# Refining a helical minibinder against a thioredoxin domain

The target was a thioredoxin domain-containing protein from Sphingobacteriaceae, and the binder was a 64-residue miniprotein.

Target sequence: MKKLLLIPVMIWGTIVTESQIDSAAYEPNNLTIEKPPVKIESITFIENTYSIALKKAKAEHKYLFVDAYATWCGPCRQLKNTTFKDSKTADYFNKNFVNLSVDMEKGEGVGLASKWEVQEYPTLLILDDNGKVLFRSIGYLDARQLMAFGKKAFNSVLK

Starting binder: MIRILKWISRQLGIIYLRLWRRLNRVRQSRRARSRRGQREIRRLQRIIRILFRIQRRIHRILPN

Predicted starting complex, target first:
């Protein structure tokens, strides 16, 4: 019979066009960064430029936190993907340290690995603003363990 | 030969990460205070170091 077949087609076409715009899921949708999660989700690292990090540490009177890694190192990637993205930990480290990440097998990292005596990856270091190694931790740390490591720099016994 | 070494390194990397996670679980457990837990910690650390050295050697042979 009749024109009834056309009605369904029209309805679907209309729905697709309008719903996609008014859809709450699409509403700024993937552009919704405003409710941010906040950014403070990650430790902000200076990459592969020790001299810049050291100058910044001197200027701001801060210690350096160093992530000494290699790209093939699984636990190193796990730190970068989980521990360094814990927002409470990131807030603490971004506030209290100049954070440096160095590939120990490329560029200046090769010499720095020798200078800092880095023999396993990952190695996490705290340096003073003259580049002296104050603390070292070898291997993967979770966020709680990394927080404890960072707080050693401000322990009254050592300061 | 290079493909085989890359595959071996990936498998070793998976094992290396799993051992680090196990080590962290034992360190955070009540067993960490016992002699038995301390022996397990030392054993895991030894294995982890061996796997790291093997992986590092493989990657020094492989082209960057």
């Amino acid at each position: 019979m009749k024109k009834l077949l056309l009605i369904p087609v029209m309805i679907w076409g209309t729905i697709v066009t309008e719903s996609q715009i008014d859809s709450a899921a699409y509403e700024p949708n993937n552009l919704t960064i405003e409710k941010p999660p906040v950014k403070i989700e990650s430790i902000t690292f200076i990459e592969n430029t020790y001299s810049i990090a050291l100058k910044k540490a001197k200027a701001e009177h801060k210690y350096l936190f160093v992530d000494a890694y290699a790209t093939w190192c699984g636990p190193c990637r796990q730190l970068k993907n989980t521990t360094f993205k814990d927002s409470k930990t990131a807030d603490y480290f971004n506030k209290n340290f100049v954070n440096l990440s160095v590939d120990m097998e490329k560029g200046e990292g090769v010499g720095l690995a020798s200078k800092w005596e880095v023999q396993e990856y990952p190695t996490l270091l705290i340096l003073d603003d003259n580049g002296k190694v104050l603390f070292r931790s070898i291997g993967y740390l979770d966020a709680r363990q990394l927080m404890a490591f960072g707080k050693k720099a401000f322990n009254s016994v050592l300061k | 030969m290079i493909r085989i070494l890359k595959w071996i390194s990936r498998q070793l990397g998976i094992i290396y990460l799993r051992l680090w996670r196990r080590l962290n679980r034992v360190r955070q457990s009540r067993r960490a205070r016992s002699r038995r837990g301390q022996r397990e910690i030392r054993r895991l650390q030894r294995i982890i170091r061996i796997l790291f050295r093997i992986q590092r050697r493989i990657h020094r042979i492989l082209p960057n």

The site combined nonpolar and charged surfaces. The binder's first helix lay across target Pro75, Gln78, Ile138 and Gly139, while its second covered target Trp72 and Gln119 through Tyr121. All structures and outcomes here were computed, and remain plausible predictions untested by experiment.

Each step mutated the working design, meaning the best binder up to that point, and only improvements were carried forward.

## Step 1: Arg49

Leucine went in place of Arg49, a second-helix residue that formed a salt bridge with target Glu120. There was reason to expect that this made binding weaker. The variant could not be placed reliably on the target, perhaps because leucine cannot pair with a negative charge.

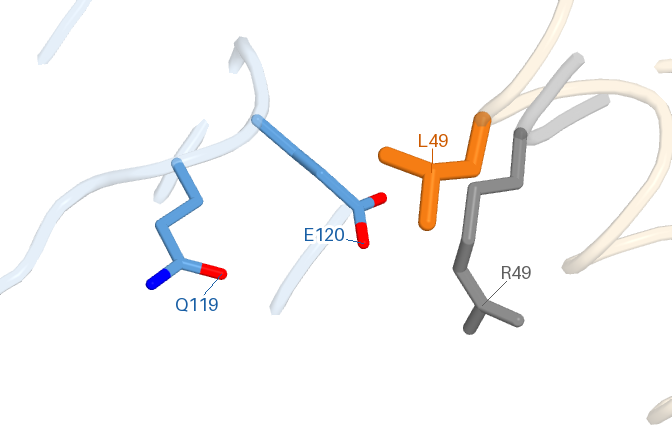
Leucine (orange) in place of Arg49 (gray), with target Gln119 and Glu120 (blue). Throughout, dashed lines are the polar contacts of just the one model drawn; the discussion ignores those that don't recur across predictions.

## Step 2: Gln28 and Phe52

Aspartate went in place of Gln28, which grazed target Arg144 and Gln145, and leucine in place of Phe52, which rested against target Trp72, Gln119, Glu120 and Tyr121. The pair was predicted to leave the binder less able to bind. No dependable arrangement emerged, and the two effects could not be separated.

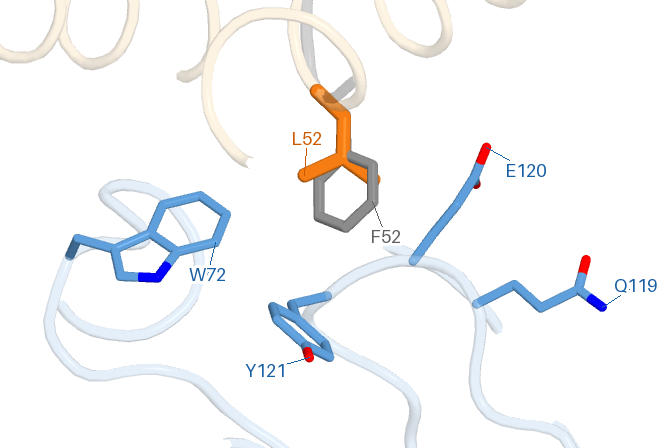
Leucine in place of Phe52, overlaid on the earlier pose, with target Trp72, Gln119, Glu120 and Tyr121.

## Step 3: Arg18 and Gln28

The first helix received glutamine in place of Arg18, which had no lasting target contact, and glutamate in place of Gln28, beside target Arg144 and Gln145. For this variant, the modelled interface bound better, and both mutations were kept.

Glu28 formed a salt bridge with target Arg144 and a hydrogen bond to Gln145, while binder Gln18 found no steady partner. The new charge pair was a plausible explanation, although neither mutation was tested alone.

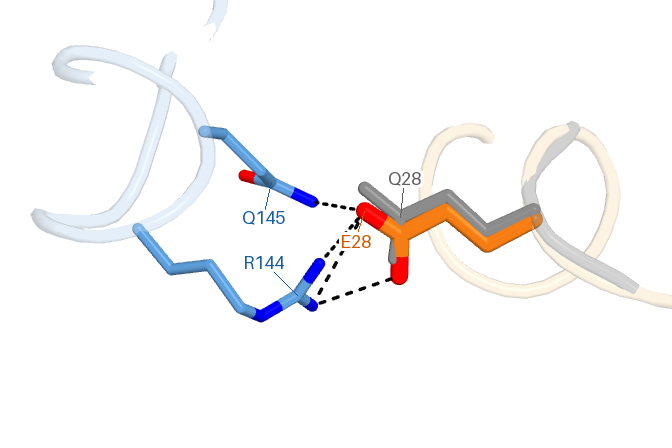
Glutamate in place of Gln28, overlaid in the new pose, with target Arg144 and Gln145.

## Step 4: Glu28

Leucine went in place of Glu28, the partner of target Arg144 and Gln145. The binder ended up binding worse in the prediction. Leu28 touched target Gln145 but made neither polar bond, suggesting that glutamate's chemistry mattered more than filling the space.

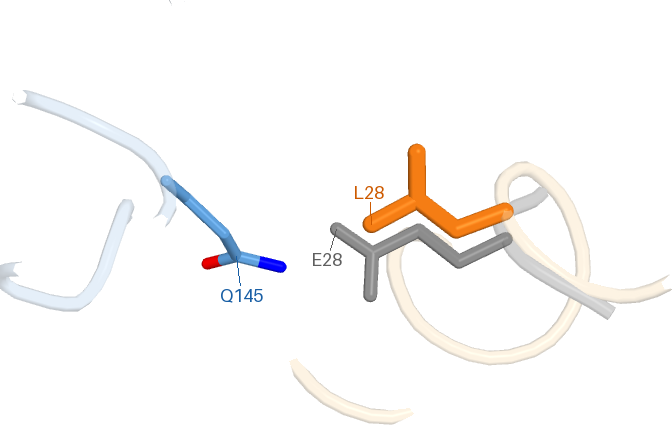
Leucine in place of Glu28, overlaid in the new pose, with target Gln145.

## Step 5: Gln55 and Arg56

Phenylalanines went in place of Gln55 and Arg56 in the second helix. Both original residues leaned on target Trp72, and the arginine also paired with target Glu105. With these mutations, the computed complex seemed far more loosely bound. Its geometry was uncertain, but losing the salt bridge or crowding two rings beside the tryptophan could have been responsible.

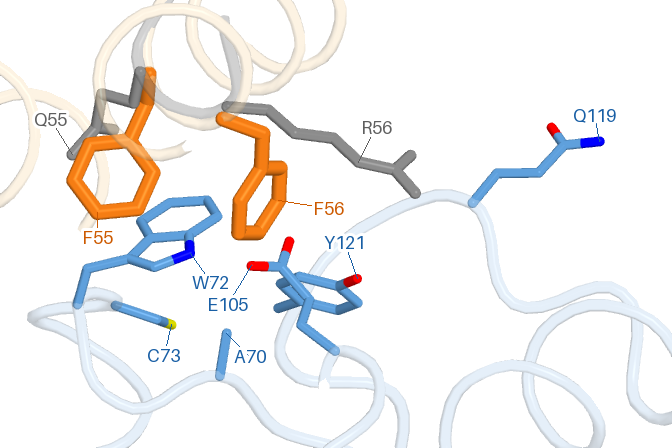
Phenylalanines in place of Gln55 and Arg56, overlaid on the earlier pose, with target Trp72, Glu105 and Tyr121.

## Step 6: Asn24

Histidine went in place of Asn24, which hydrogen-bonded from the first helix to the backbone of target Tyr140. The variant's predicted affinity sank below that of the working design. No trustworthy placement was found. Backbone hydrogen bonds demand precise geometry, which the larger ring may have failed to supply.

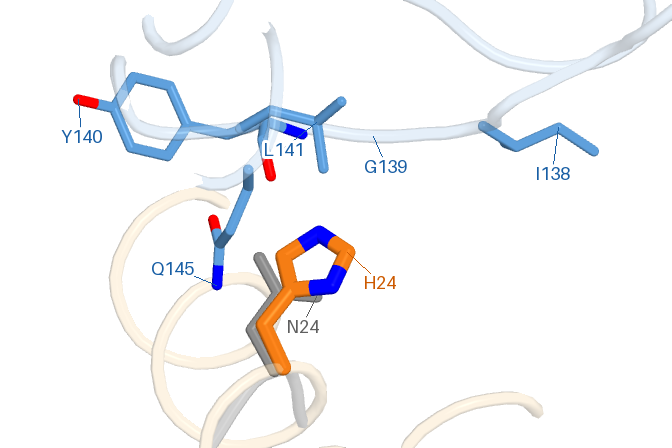
Histidine in place of Asn24, overlaid on the earlier pose, with target Tyr140, Leu141 and Gln145.

## Step 7: Leu17

Arginine went in place of Leu17, a first-helix residue nestled against target Pro75, Gln78 and Tyr140. There was reason to expect much weaker binding. The model could not settle the binder's position, possibly because a long, charged side chain suited this largely nonpolar patch poorly.

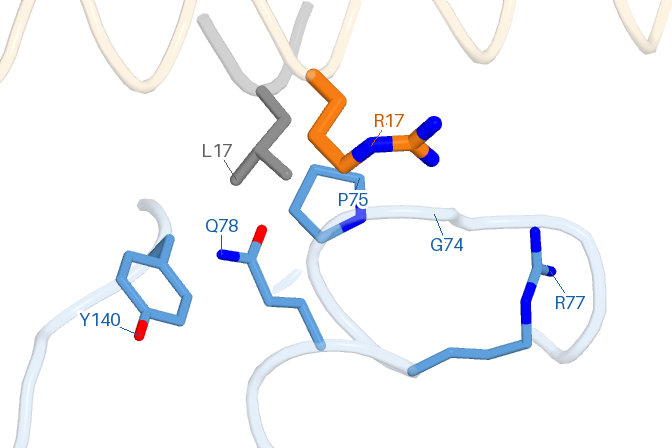
Arginine in place of Leu17, with target Pro75, Arg77, Gln78 and Tyr140.

## Step 8: Phe52

Leucine in place of Phe52 was now tried alone, removing the ring that met target Trp72 and Gln119 through Tyr121. This was predicted to leave the binder far less able to bind. No reliable complex resulted. Since leucine is also hydrophobic, the size and flat face of phenylalanine probably mattered.

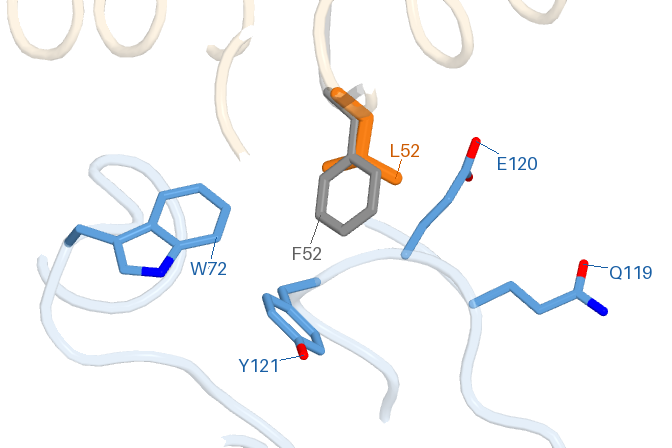
Leucine in place of Phe52, overlaid on the earlier pose, with target Trp72 and Gln119 through Tyr121.

## Step 9: Arg21

Isoleucine went in place of Arg21 in the first helix. The arginine had initially hydrogen-bonded to target Gln78, but now lay against Tyr140. For this variant, the modelled interface bound far better, and the mutation joined the working design.

Ile21 touched the same tyrosine, so no new partner explained the gain. A compact hydrophobic side chain may have covered the ring without the cost of restraining and partly burying a flexible, charged one.

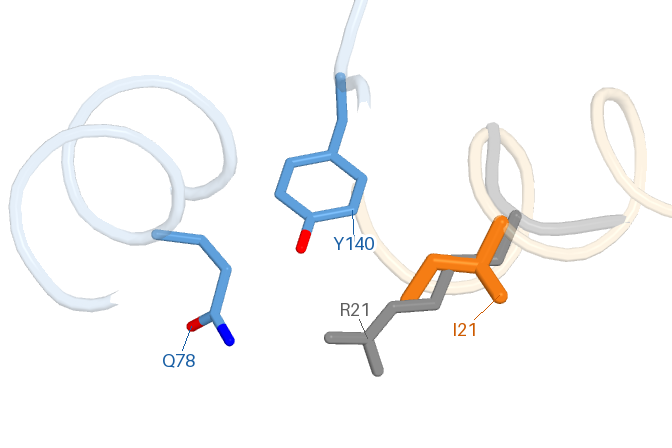
Isoleucine in place of Arg21, with target Gln78 and Tyr140.

## Step 10: Gly13

Aspartate went in place of Gly13, where the first helix just brushed target Pro75. The binder ended up with poorer predicted binding.

Yet Asp13 contacted target Gly74, hydrogen-bonded to its backbone and formed a salt bridge with target Arg77. These contacts did not explain the loss, though stripping water from the carboxylate may have cost more than they repaid.

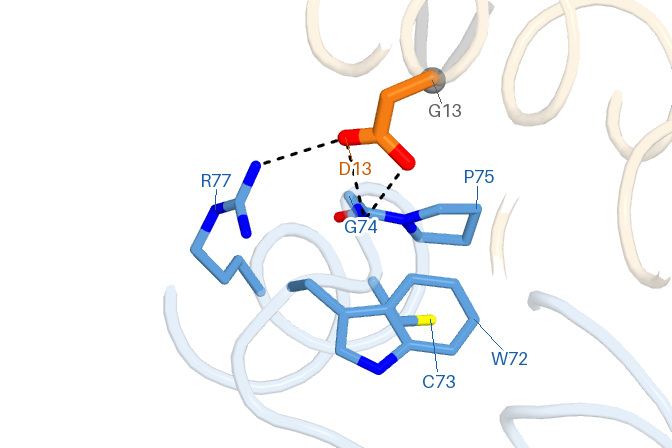
Aspartate in place of Gly13, with target Gly74, Pro75 and Arg77.

## Step 11: Gly13 and Asn24

Aspartate in place of Gly13, near target Pro75, was combined with phenylalanine in place of Asn24, which bonded to the target's Tyr140 backbone. With both, the modelled complex seemed much more loosely bound.

Asp13 again reached target Gly74 and Arg77, while Phe24 traded the backbone bond for contact with target Leu141. The drop exceeded that with aspartate alone, suggesting a poor trade.

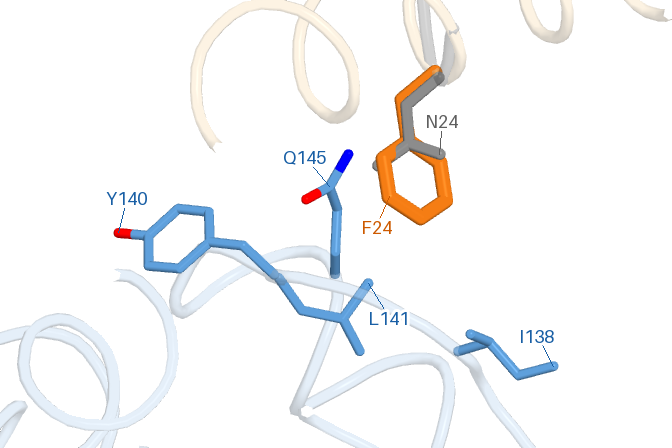
Phenylalanine in place of Asn24, overlaid in the new pose, with target Tyr140 and Leu141.

## Step 12: Tyr16

Threonine went in place of Tyr16, a first-helix residue that touched target Pro75 and hydrogen-bonded to the Tyr121 backbone. Predicted affinity rose above that of the working design, and the mutation was retained.

Thr16 kept the proline contact but lost the bond. Meanwhile, binder Trp20 gained contacts with target Pro75 and Tyr140, and binder Arg56 hydrogen-bonded to target Tyr121. The smaller residue may have let both helices settle more snugly.

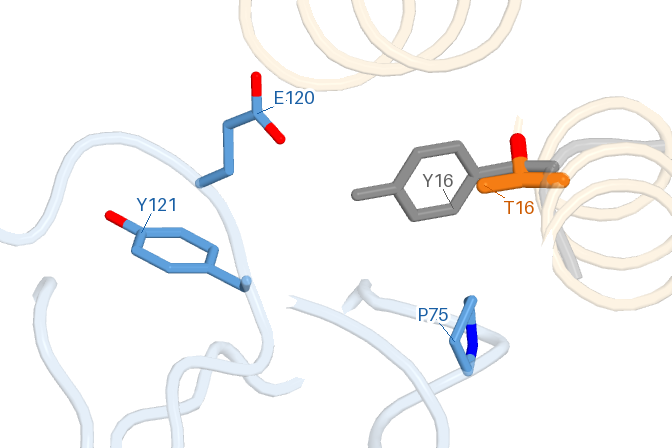
Threonine in place of Tyr16, with target Pro75, Glu120 and Tyr121.

## Step 13: Trp20

Phenylalanine went in place of Trp20, which spanned target Pro75, Ile138, Gly139 and Tyr140. Binding was expected to be neither appreciably stronger nor weaker, so tryptophan stayed.

Phe20 kept all those contacts except Ile138, and binder Asn24 gained a hydrogen bond to target Gln145. A smaller aromatic ring apparently sufficed.

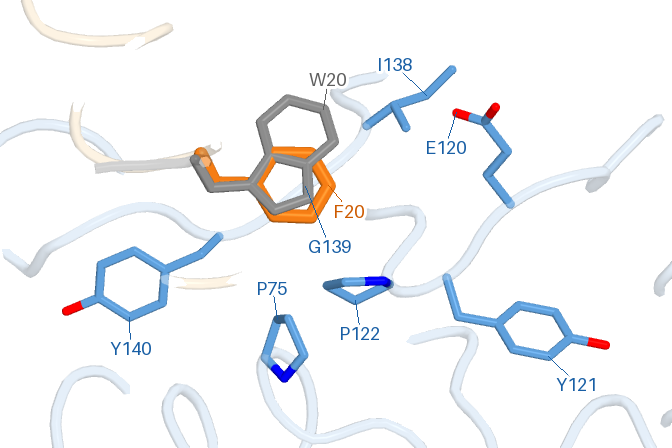
Phenylalanine in place of Trp20, with target Pro75, Ile138, Gly139 and Tyr140.

## Step 14: Leu17 and Trp20

Asparagine went in place of Leu17 and isoleucine in place of Trp20, changing two residues that shared target Pro75 and Tyr140. The variant was predicted to be far less able to bind. Its position on the target was unresolved. Reduced nonpolar coverage was a likely cause, though each mutation's share was unknown.

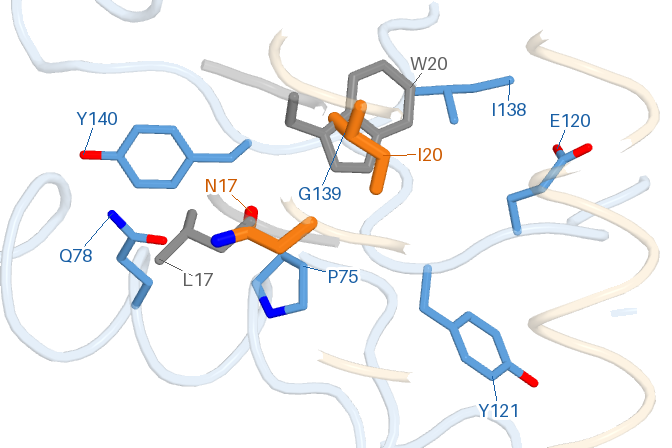
Asparagine in place of Leu17 and isoleucine in place of Trp20, with target Pro75, Gln78 and Tyr140.

## Step 15: Gly13 and Trp20

Glutamate went in place of Gly13, which skimmed target Gly74 and Pro75, and valine in place of Trp20, which covered target Pro75 and Ile138 through Tyr140. For this variant, the computed interface bound far worse.

Glu13 met target Gly74 and paired with Arg77, and binder Gln55 gained a hydrogen bond to the target's Trp72 backbone. However, Val20 reached only target Pro75 and Tyr140, binder Leu17 and Ile21 lost that tyrosine, and binder Arg56 lost target Glu105. Together, the mutations seemed to have shifted the interface.

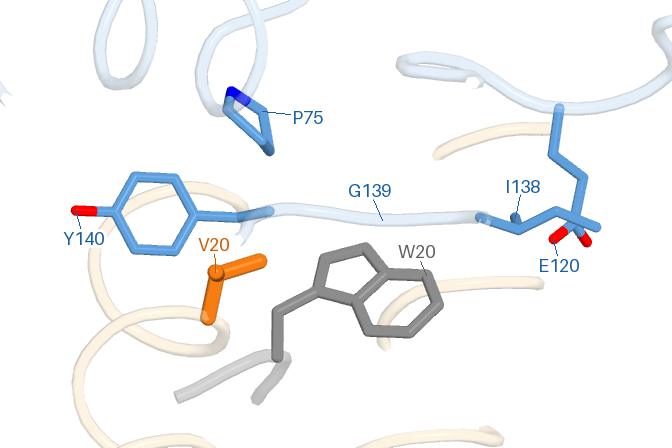
Valine in place of Trp20, with target Pro75, Ile138, Gly139 and Tyr140.

## Step 16: Gln55 and His59

Asparagine went in place of Gln55 and lysine in place of His59, both second-helix neighbours of target Trp72. The binder ended up binding worse in the model. Both new residues still touched the tryptophan, so the contacts left the decline unexplained.

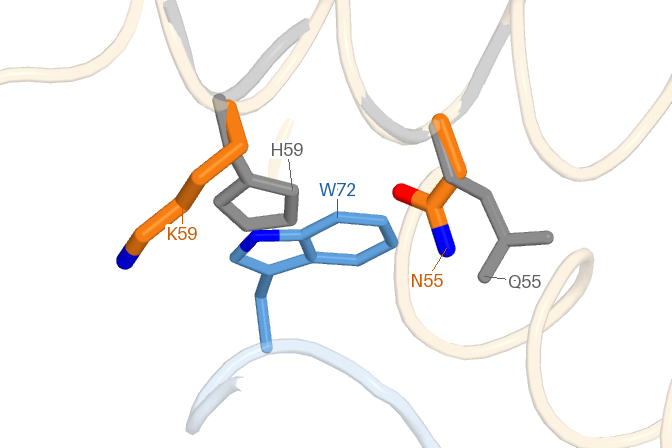
Asparagine in place of Gln55 and lysine in place of His59, overlaid in the new pose, with target Trp72.

## The resulting design

The best design came from step 12 and carried Thr16, Gln18, Ile21 and Glu28. It was predicted to bind far better than the starting binder, with a confidently modelled interface.

Final binder: MIRILKWISRQLGIITLQLWIRLNRVRESRRARSRRGQREIRRLQRIIRILFRIQRRIHRILPN

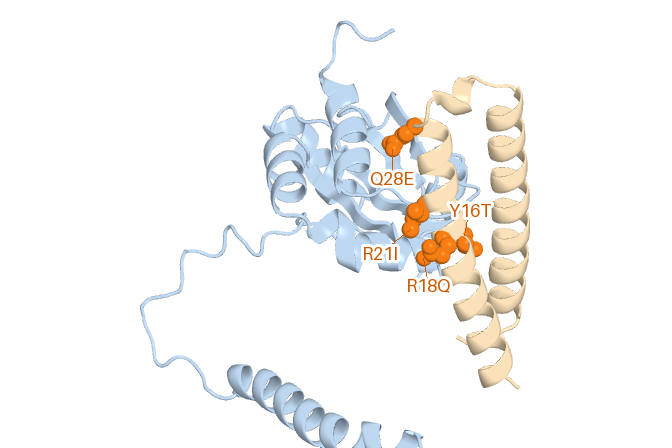
The final complex, with the target pale blue, the binder pale orange and the mutated side chains as orange spheres.

## What this target wants from a binder

On the first helix, the predictions favored nonpolar cover for target Pro75 and Tyr140, supplied by Leu17, Ile21 and either tryptophan or phenylalanine at position 20. Nearby, they preferred threonine to tyrosine at 16 and glycine to aspartate at 13. Polar anchors came from Asn24, bonding to the target's Tyr140 backbone, and Glu28, facing target Arg144 and Gln145.

On the second helix, they favored aromatic Phe52 against target Trp72 and Tyr121, with Arg49 and Arg56 opposite target Glu120 and Glu105. Binder Gln55 and His59 were best left beside the tryptophan, although positions 55, 56 and 59 were only changed in pairs.

The predictions argued against arginine at binder position 17, bulky rings at 24, and leucine at 28, 49 or 52. They also disfavored nonaromatic residues at 20, though these were tried only alongside other mutations.